Client: The target is a bacterial HicB-like antitoxin domain-containing protein.

Target sequence: MHYRAVIKRTDDWWIGWLVDLPGVNAQERTREELLESLREGARDMLETEVPFEPGFEMEKVEVPEPEWVFK

Starting binder: GIEEKRARLESVLAKPGEEEALKELVEVLEELAEMAEEAGLPAMARFFRRTARFLSKGPLLWYSDVPMRELAELLRRAVRALEETIRRQQ

Structure prediction before any mutation:
Amino acid sequence: MHYRAVIKRTDDWWIGWLVDLPGVNAQERTREELLESLREGARDMLETEVPFEPGFEMEKVEVPEPEWVFK
Amino acid sequence: GIEEKRARLESVLAKPGEEEALKELVEVLEELAEMAEEAGLPAMARFFRRTARFLSKGPLLWYSDVPMRELAELLRRAVRALEETIRRQQ
Repeated sequence: MHYRAVIKRTDDWWIGWLVDLPGVNAQERTREELLESLREGARDMLETEVPFEPGFEMEKVEVPEPEWVFK
Repeated sequence: GIEEKRARLESVLAKPGEEEALKELVEVLEELAEMAEEAGLPAMARFFRRTARFLSKGPLLWYSDVPMRELAELLRRAVRALEETIRRQQ
């Protein structure tokens, strides 16, 4: 699964977040550390069991990979 | 308890960009991680600890409105899920 990261270097930091997984953010000293931090955040997010309020259900929805994944 | 942690979280999330609020957020996130671990939610515990680690590295990301707003909403959802899990364990 691929997620789109928006990343930027500012001063002595690399900052970024995942557009496709709101709330996954990072700031690191290097670009590679930033990407690794975002990957770890995405994993933790996706492994967190979604809490269900009464009356809600969880269901899996499969979405084909968008074209930009293959470029 | 969880209610006290939630109240602290809500208080600090109302003060984006304040350095002392950031320190409190890191502290409450570490405490929430312990509660999540005790409740049998290790992935949520890792999420809380990761968030605390990111925020403690520096203030730069804390001052960004977009990333902070989305993170705050996710943290609120996670705490609500933790509260529900704890209630069900009675």

Consultant: None of these binders has been made or tested; all structures and binding effects are predictions.

Client: In the binder, Arg46 forms salt bridges with target Asp44 and Glu47, Phe47 grazes Asp44 and Thr48, and Lys57 pairs with Glu28. Is binding increased, decreased or unchanged by R46E/F47A/K57R?

Consultant: Predicted to decrease, with no reliable bound arrangement. Glu46 probably repels the acidic residues that arginine attracted, though the other changes may contribute.

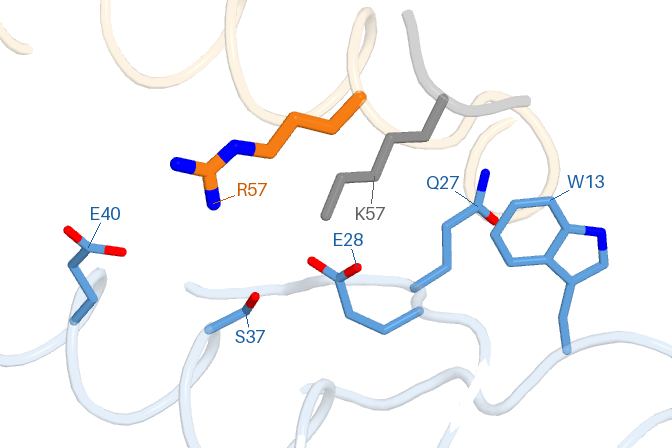
K57R near target Trp13, Gln27 and Glu28, with the old side chain gray, the new one orange and target residues blue. In every panel, a dashed line is a polar contact in that particular model; only those that persist from model to model count as bonds in the text.

Client: Binder Leu41 brushes target Glu49, Glu70 rests against Pro22, and Ala81 skims Pro51. Might L41Y/E70P/A81G make a weaker binder?

Consultant: Not weaker, just about equivalent in the predictions. Tyr41 lies against target Glu49, Pro70 still meets Pro22, and Gly81 makes no lasting contact. Gains and losses may cancel.

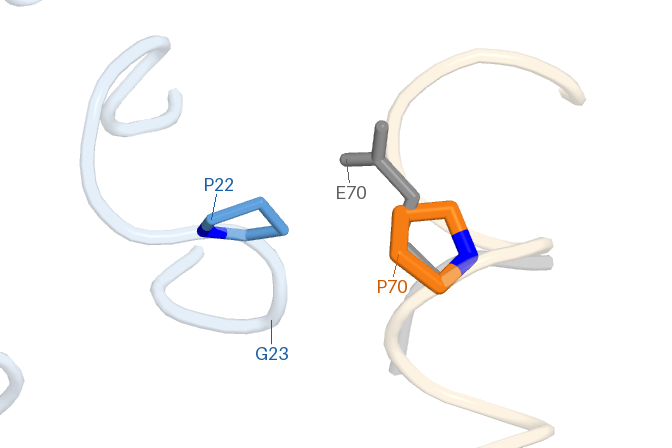
E70P beside target Pro22 and Gly23.

Client: Would A43N/R50T/E70V hurt binding? Binder Ala43 touches target Glu47 and Thr48, and Glu70 meets Pro22. Binder Arg50 hydrogen-bonds to Ser37, pairs with Glu40 and lies along Gly41 and Asp44.

Consultant: Yes, it's predicted to hurt, and the binder's placement becomes uncertain. Threonine is probably too short to replace arginine's contacts, but this variant doesn't isolate it.

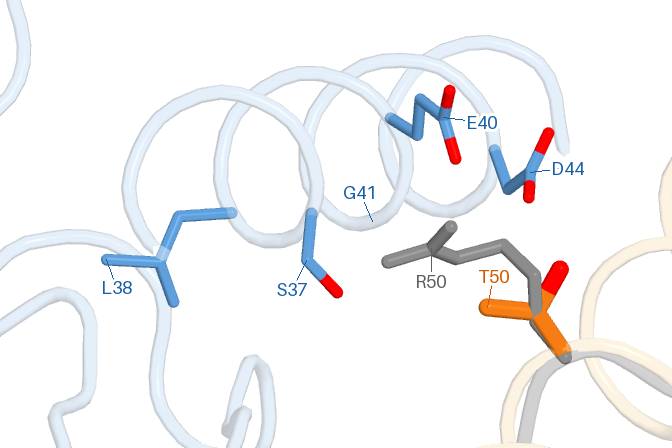
R50T overlaid on the working design's pose, near target Ser37, Glu40 and Asp44.

Client: Briefly: R50Q alone, replacing that arginine beside target Ser37 and Glu40, and binding?

Consultant: Impairs it, as modelled, leaving no dependable pose. Glutamine can hydrogen-bond, so arginine's reach or positive charge likely matters on this acidic helix.

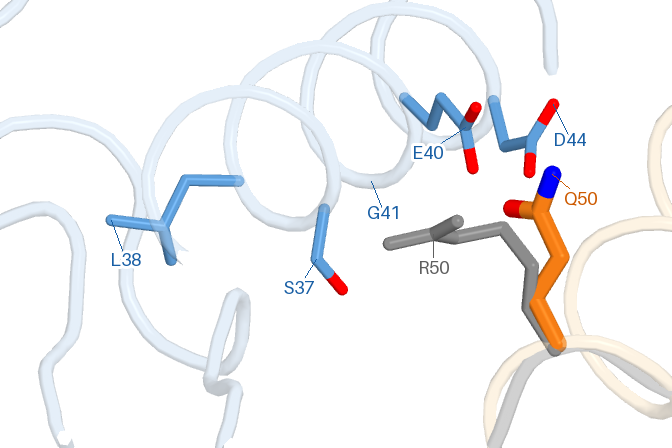
R50Q overlaid on the working design's pose, near target Ser37, Glu40 and Gly41.

Client: How would you classify A43Q/R50T/E70D? The original residues face target Glu47 and Thr48, the helix around Glu40, and Pro22, respectively.

Consultant: Decreased predicted binding, without a convincing complex. Losing Arg50 is again a plausible cause.

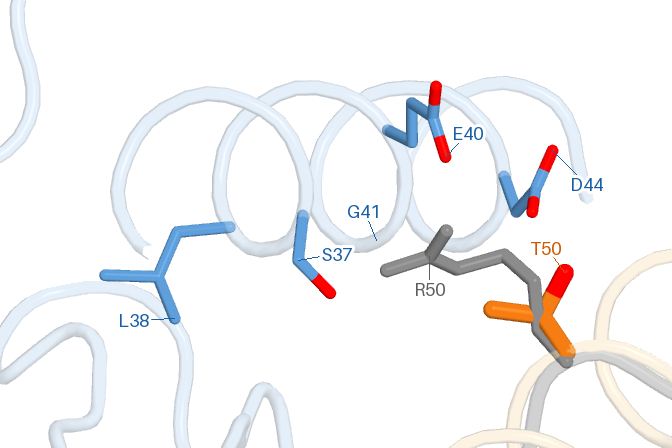
R50T on the working design's pose, beside target Ser37, Gly41 and Asp44.

Client: I wonder whether R46V/L71R/A81I weakens binding. Binder Arg46 pairs with target Asp44 and Glu47, Leu71 covers Gly23, and Ala81 grazes Pro51.

Consultant: Yes, a weaker binder is expected, with no trustworthy placement. Valine cannot form those salt bridges, and Arg71 may bury a charge against the target's loop.

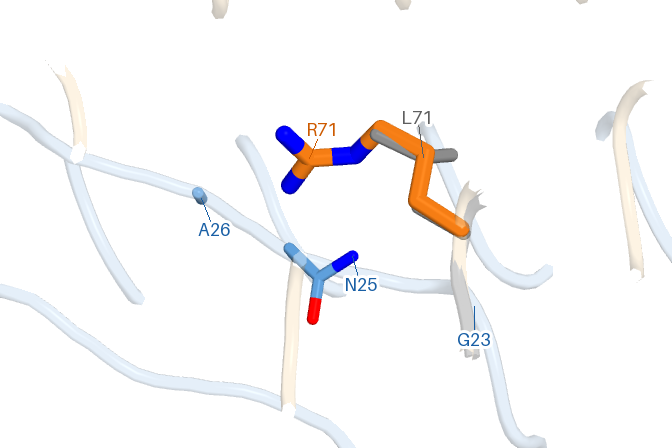
L71R on the working design's pose, near target Gly23, Asn25 and Ala26.

Client: Would R50E, replacing target Glu40's salt-bridge partner, hurt how the binder sticks?

Consultant: Yes, it's predicted to hurt. No clear docking emerges, probably because glutamate gives up arginine's contacts and brings negative charge toward target Glu40 and Asp44.

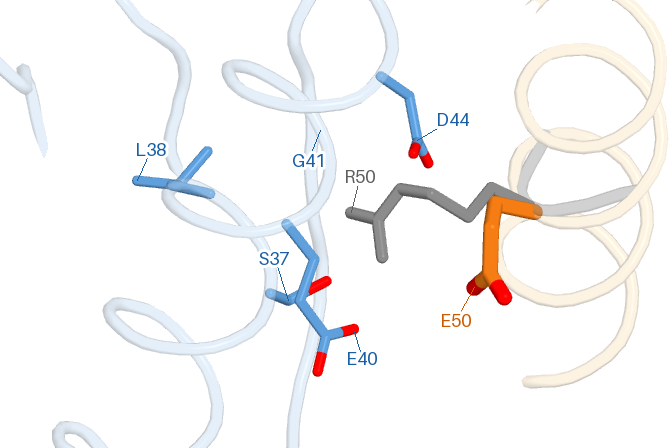
R50E on the working design's pose, near target Glu40 and Asp44.

Client: Briefly, what about R50E/L61Y/R77I? Binder Arg50 faces that acidic helix, Leu61 contacts target Ala26 and Gln27, with a backbone hydrogen bond to the latter, and Arg77 has no steady partner.

Consultant: It impairs predicted binding and leaves the pose unresolved. R50E is unfavorable alone, so this says little about its companions.

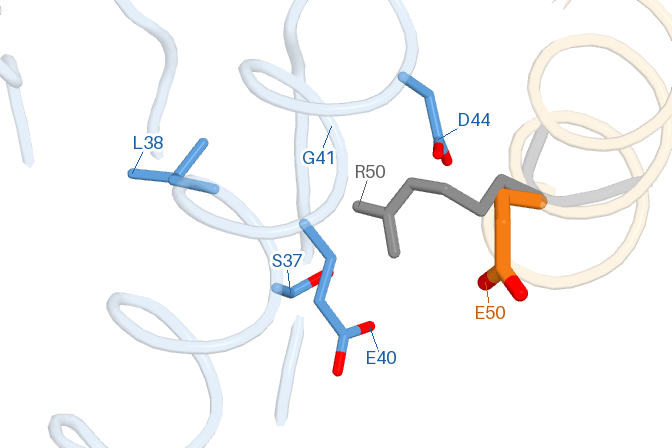
R50E overlaid on the working design's pose, beside target Ser37, Glu40 and Gly41.

Client: Binder Ser64 sits in a loop without a lasting target contact. Classify the effect of S64R.

Consultant: Increased predicted binding, so this becomes the working design. Arg64 has no steady partner either. Elsewhere, binder Ala43 and Met44 gain backbone hydrogen bonds to target Glu49, while contacts with target Pro22 and Gly23 drop away. The contacts don't readily explain the gain.

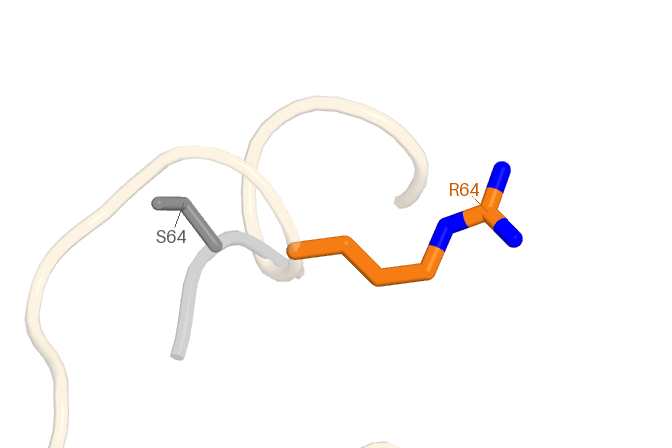
S64R, with no target residue close enough to draw.

Client: Binder Phe54 lies across target Asn25, Ala26 and Gln27, Leu55 has no regular contact, and Ala78 meets Phe52. Might F54T/L55Y/A78L weaken binding?

Consultant: Not weaker; predicted to be far stronger, in fact, and all three changes carry forward. The binder shifts: Thr54 sits against target Ala26, Tyr55 hydrogen-bonds to Asn25, and Leu78 brushes Thr48. Binder Leu60 also reaches target Trp13. A smaller residue at 54 and a new hydrogen-bonding group at 55 may seat the helix better against the target's strand, but no single change can take the credit.

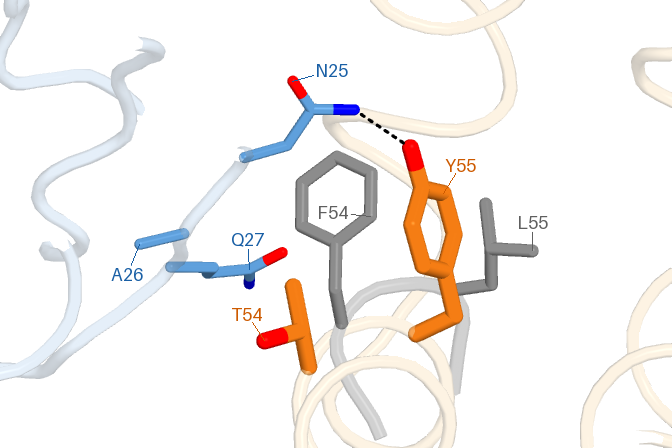
F54T/L55Y beside target Asn25, Ala26 and Gln27.

Client: Binder Leu60 now nestles among target Asp11, Trp13, Ile15 and Gln27, while Glu70 and Leu71 again meet Pro22 and Gly23. Would L60S/E70S/L71F hurt?

Consultant: Yes, it's predicted to hurt badly. Ser70 and Phe71 keep those partners, but Ser60 only skims its patch, and binder Pro67 loses a backbone hydrogen bond to target Asn25. Small, polar serine probably cannot replace leucine's hydrophobic packing.

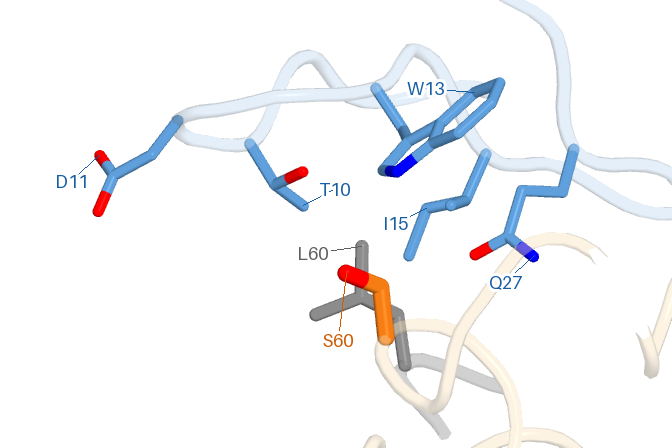
L60S near target Asp11, Trp13, Ile15 and Gln27.

Client: Briefly: L71H alone, replacing the leucine over target Gly23?

Consultant: It greatly impairs modelled binding. His71 hydrogen-bonds to target Gly23's backbone and touches Asn25, but binder Tyr55 loses its bond to Asn25, and Leu60 leaves target Trp13 and Ile15. The new polar contact seems to come at the cost of the wider fit.

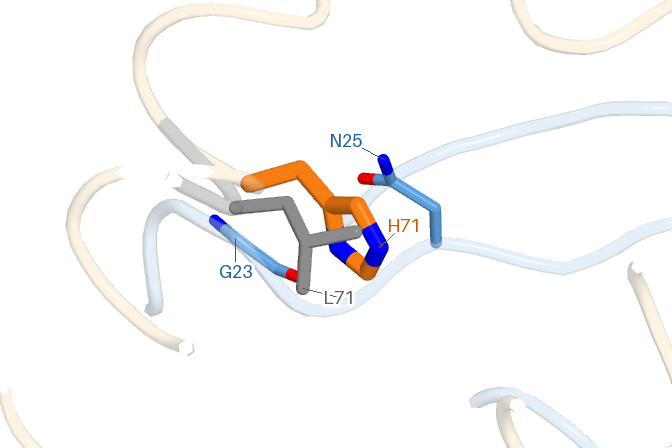
L71H beside target Gly23 and Asn25.

Client: Classify Y63K/V66I/L74A. Binder Tyr63 has no stable contact, Val66 grazes target Trp17, and Leu74 presses against Gly23 and Met45.

Consultant: Computed binding increases, and the working design takes all three changes. Lys63 remains without a partner, Ile66 still grazes target Trp17, and Ala74 only brushes Pro22, Gly23 and Met45. Binder Leu78 now settles against Met45, so trimming position 74 may make room for it.

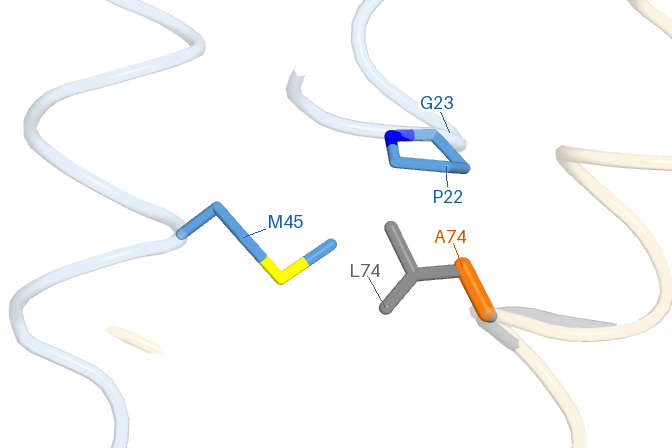
L74A near target Pro22, Gly23 and Met45.

Client: Could you tell me whether A43Y/K57Y/A81N weakens binding? Binder Ala43 touches target Glu47, and Ala81 touches Pro51. Binder Lys57 lies along Trp13 and Gln27, hydrogen-bonds to Gln27's backbone and pairs with Glu28.

Consultant: Yes, a weaker binder is predicted. Tyr57 keeps the packing without those polar bonds, Tyr43 contacts target Asp44 and Glu47, and Asn81 just reaches Glu49. Binder Arg46 loses its bridge to Glu47 and approaches target Arg43. Poorer charge pairing is a likely cause.

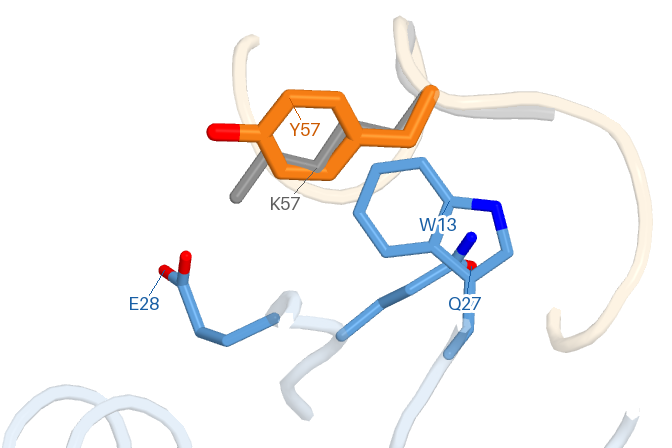
K57Y beside target Trp13, Gln27 and Glu28.

Client: Would R50Y/P67Y/L78K hurt? Binder Arg50 now bonds to target Ser37 and covers Gly41, Pro67 rests on Trp17, and Leu78 meets Met45 and Thr48.

Consultant: Yes, it's expected to hurt, although Tyr50 hydrogen-bonds to target Ser37 and Asn25, and Tyr67 spreads over Ile15, Trp17 and Asn25. Lys78 keeps target Thr48 but loses Met45. That loss, or removing positive charge at 50, may outweigh the added contacts.

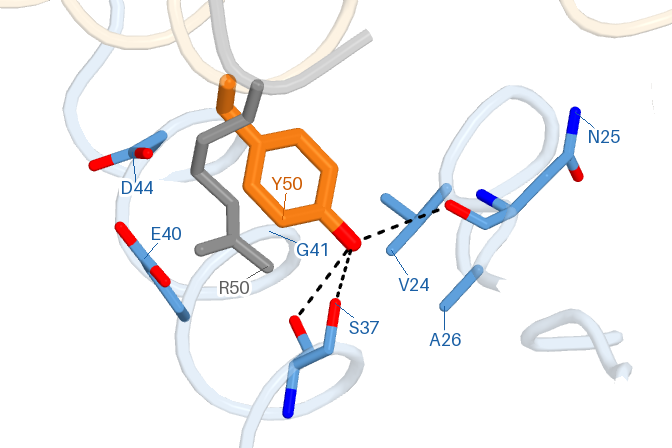
R50Y near target Asn25, Ser37, Glu40 and Gly41.

Client: Binder Leu60 contacts target Trp13, Ile15 and Gln27, Arg64 now leans on Trp17 near the similarly charged Lys8, and Glu84 touches Pro51. Briefly: L60F/R64E/E84A and binding?

Consultant: Impairs it, by prediction. Glu64 gains a salt bridge with target Lys8 and touches Ile15 instead of Trp17. Phe60 meets target Thr10 and Trp13 but leaves Ile15 and Gln27, and Ala84 has no steady partner. The altered packing may cost more than the new bridge supplies.

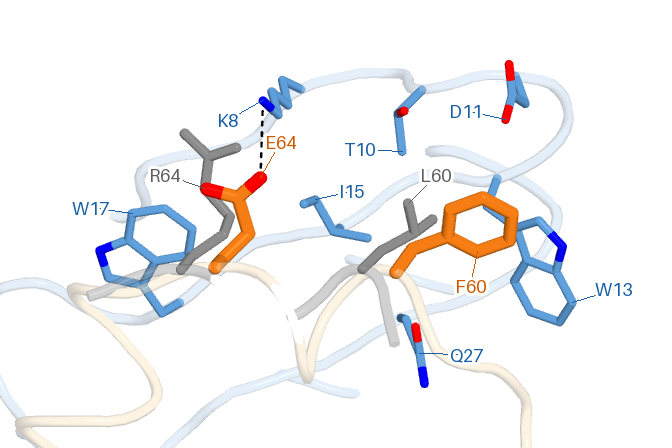
L60F/R64E near target Lys8, Trp13, Ile15 and Trp17.

Client: Which design comes out best overall?

Consultant: The one carrying F54T/L55Y/Y63K/S64R/V66I/L74A/A78L. It has a confidently modelled interface and is predicted to bind far better than the start.

Its sequence: GIEEKRARLESVLAKPGEEEALKELVEVLEELAEMAEEAGLPAMARFFRRTARTYSKGPLLWKRDIPMRELAEALRRLVRALEETIRRQQ

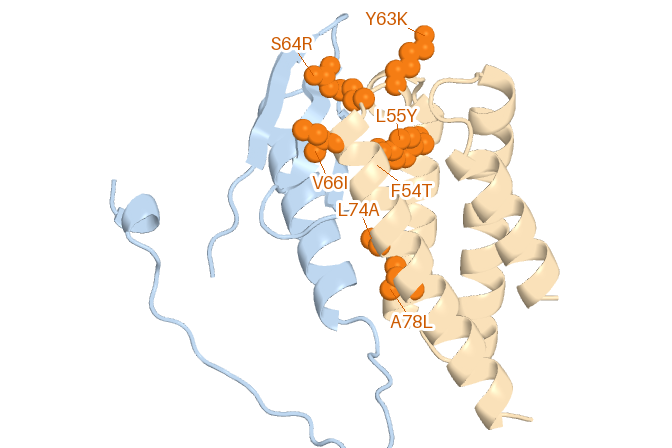
The final complex, with the target pale blue, the binder pale orange and side chains that differ from the start as orange spheres.

Client: What does this target want from a binder?

Consultant: The predictions favor long, positive side chains facing its acidic surfaces: binder Arg46 at target Asp44 and Glu47, Arg50 at Ser37 on the same helix, and Arg53 and Lys57 at Glu28. Of these, only Arg50 is supported by single changes.

They also favor leucines at binder 60 and 61 over the target's strands, at 71 against target Gly23, and at 78 against Met45. Binder Tyr55 supplies a hydrogen bond to target Asn25, with small residues at 54 and 74 possibly allowing a closer fit. Arginine is preferred to serine at 64, for unclear reasons.

The predictions argue against acidic or neutral replacements for Arg50 and against histidine at 71. More tentatively, since other changes accompany them, they disfavor serine or phenylalanine at 60, lysine at 78, and losing the charge at 46 or 57. Avoid adding a hydrogen bond or salt bridge at the expense of the surrounding packing.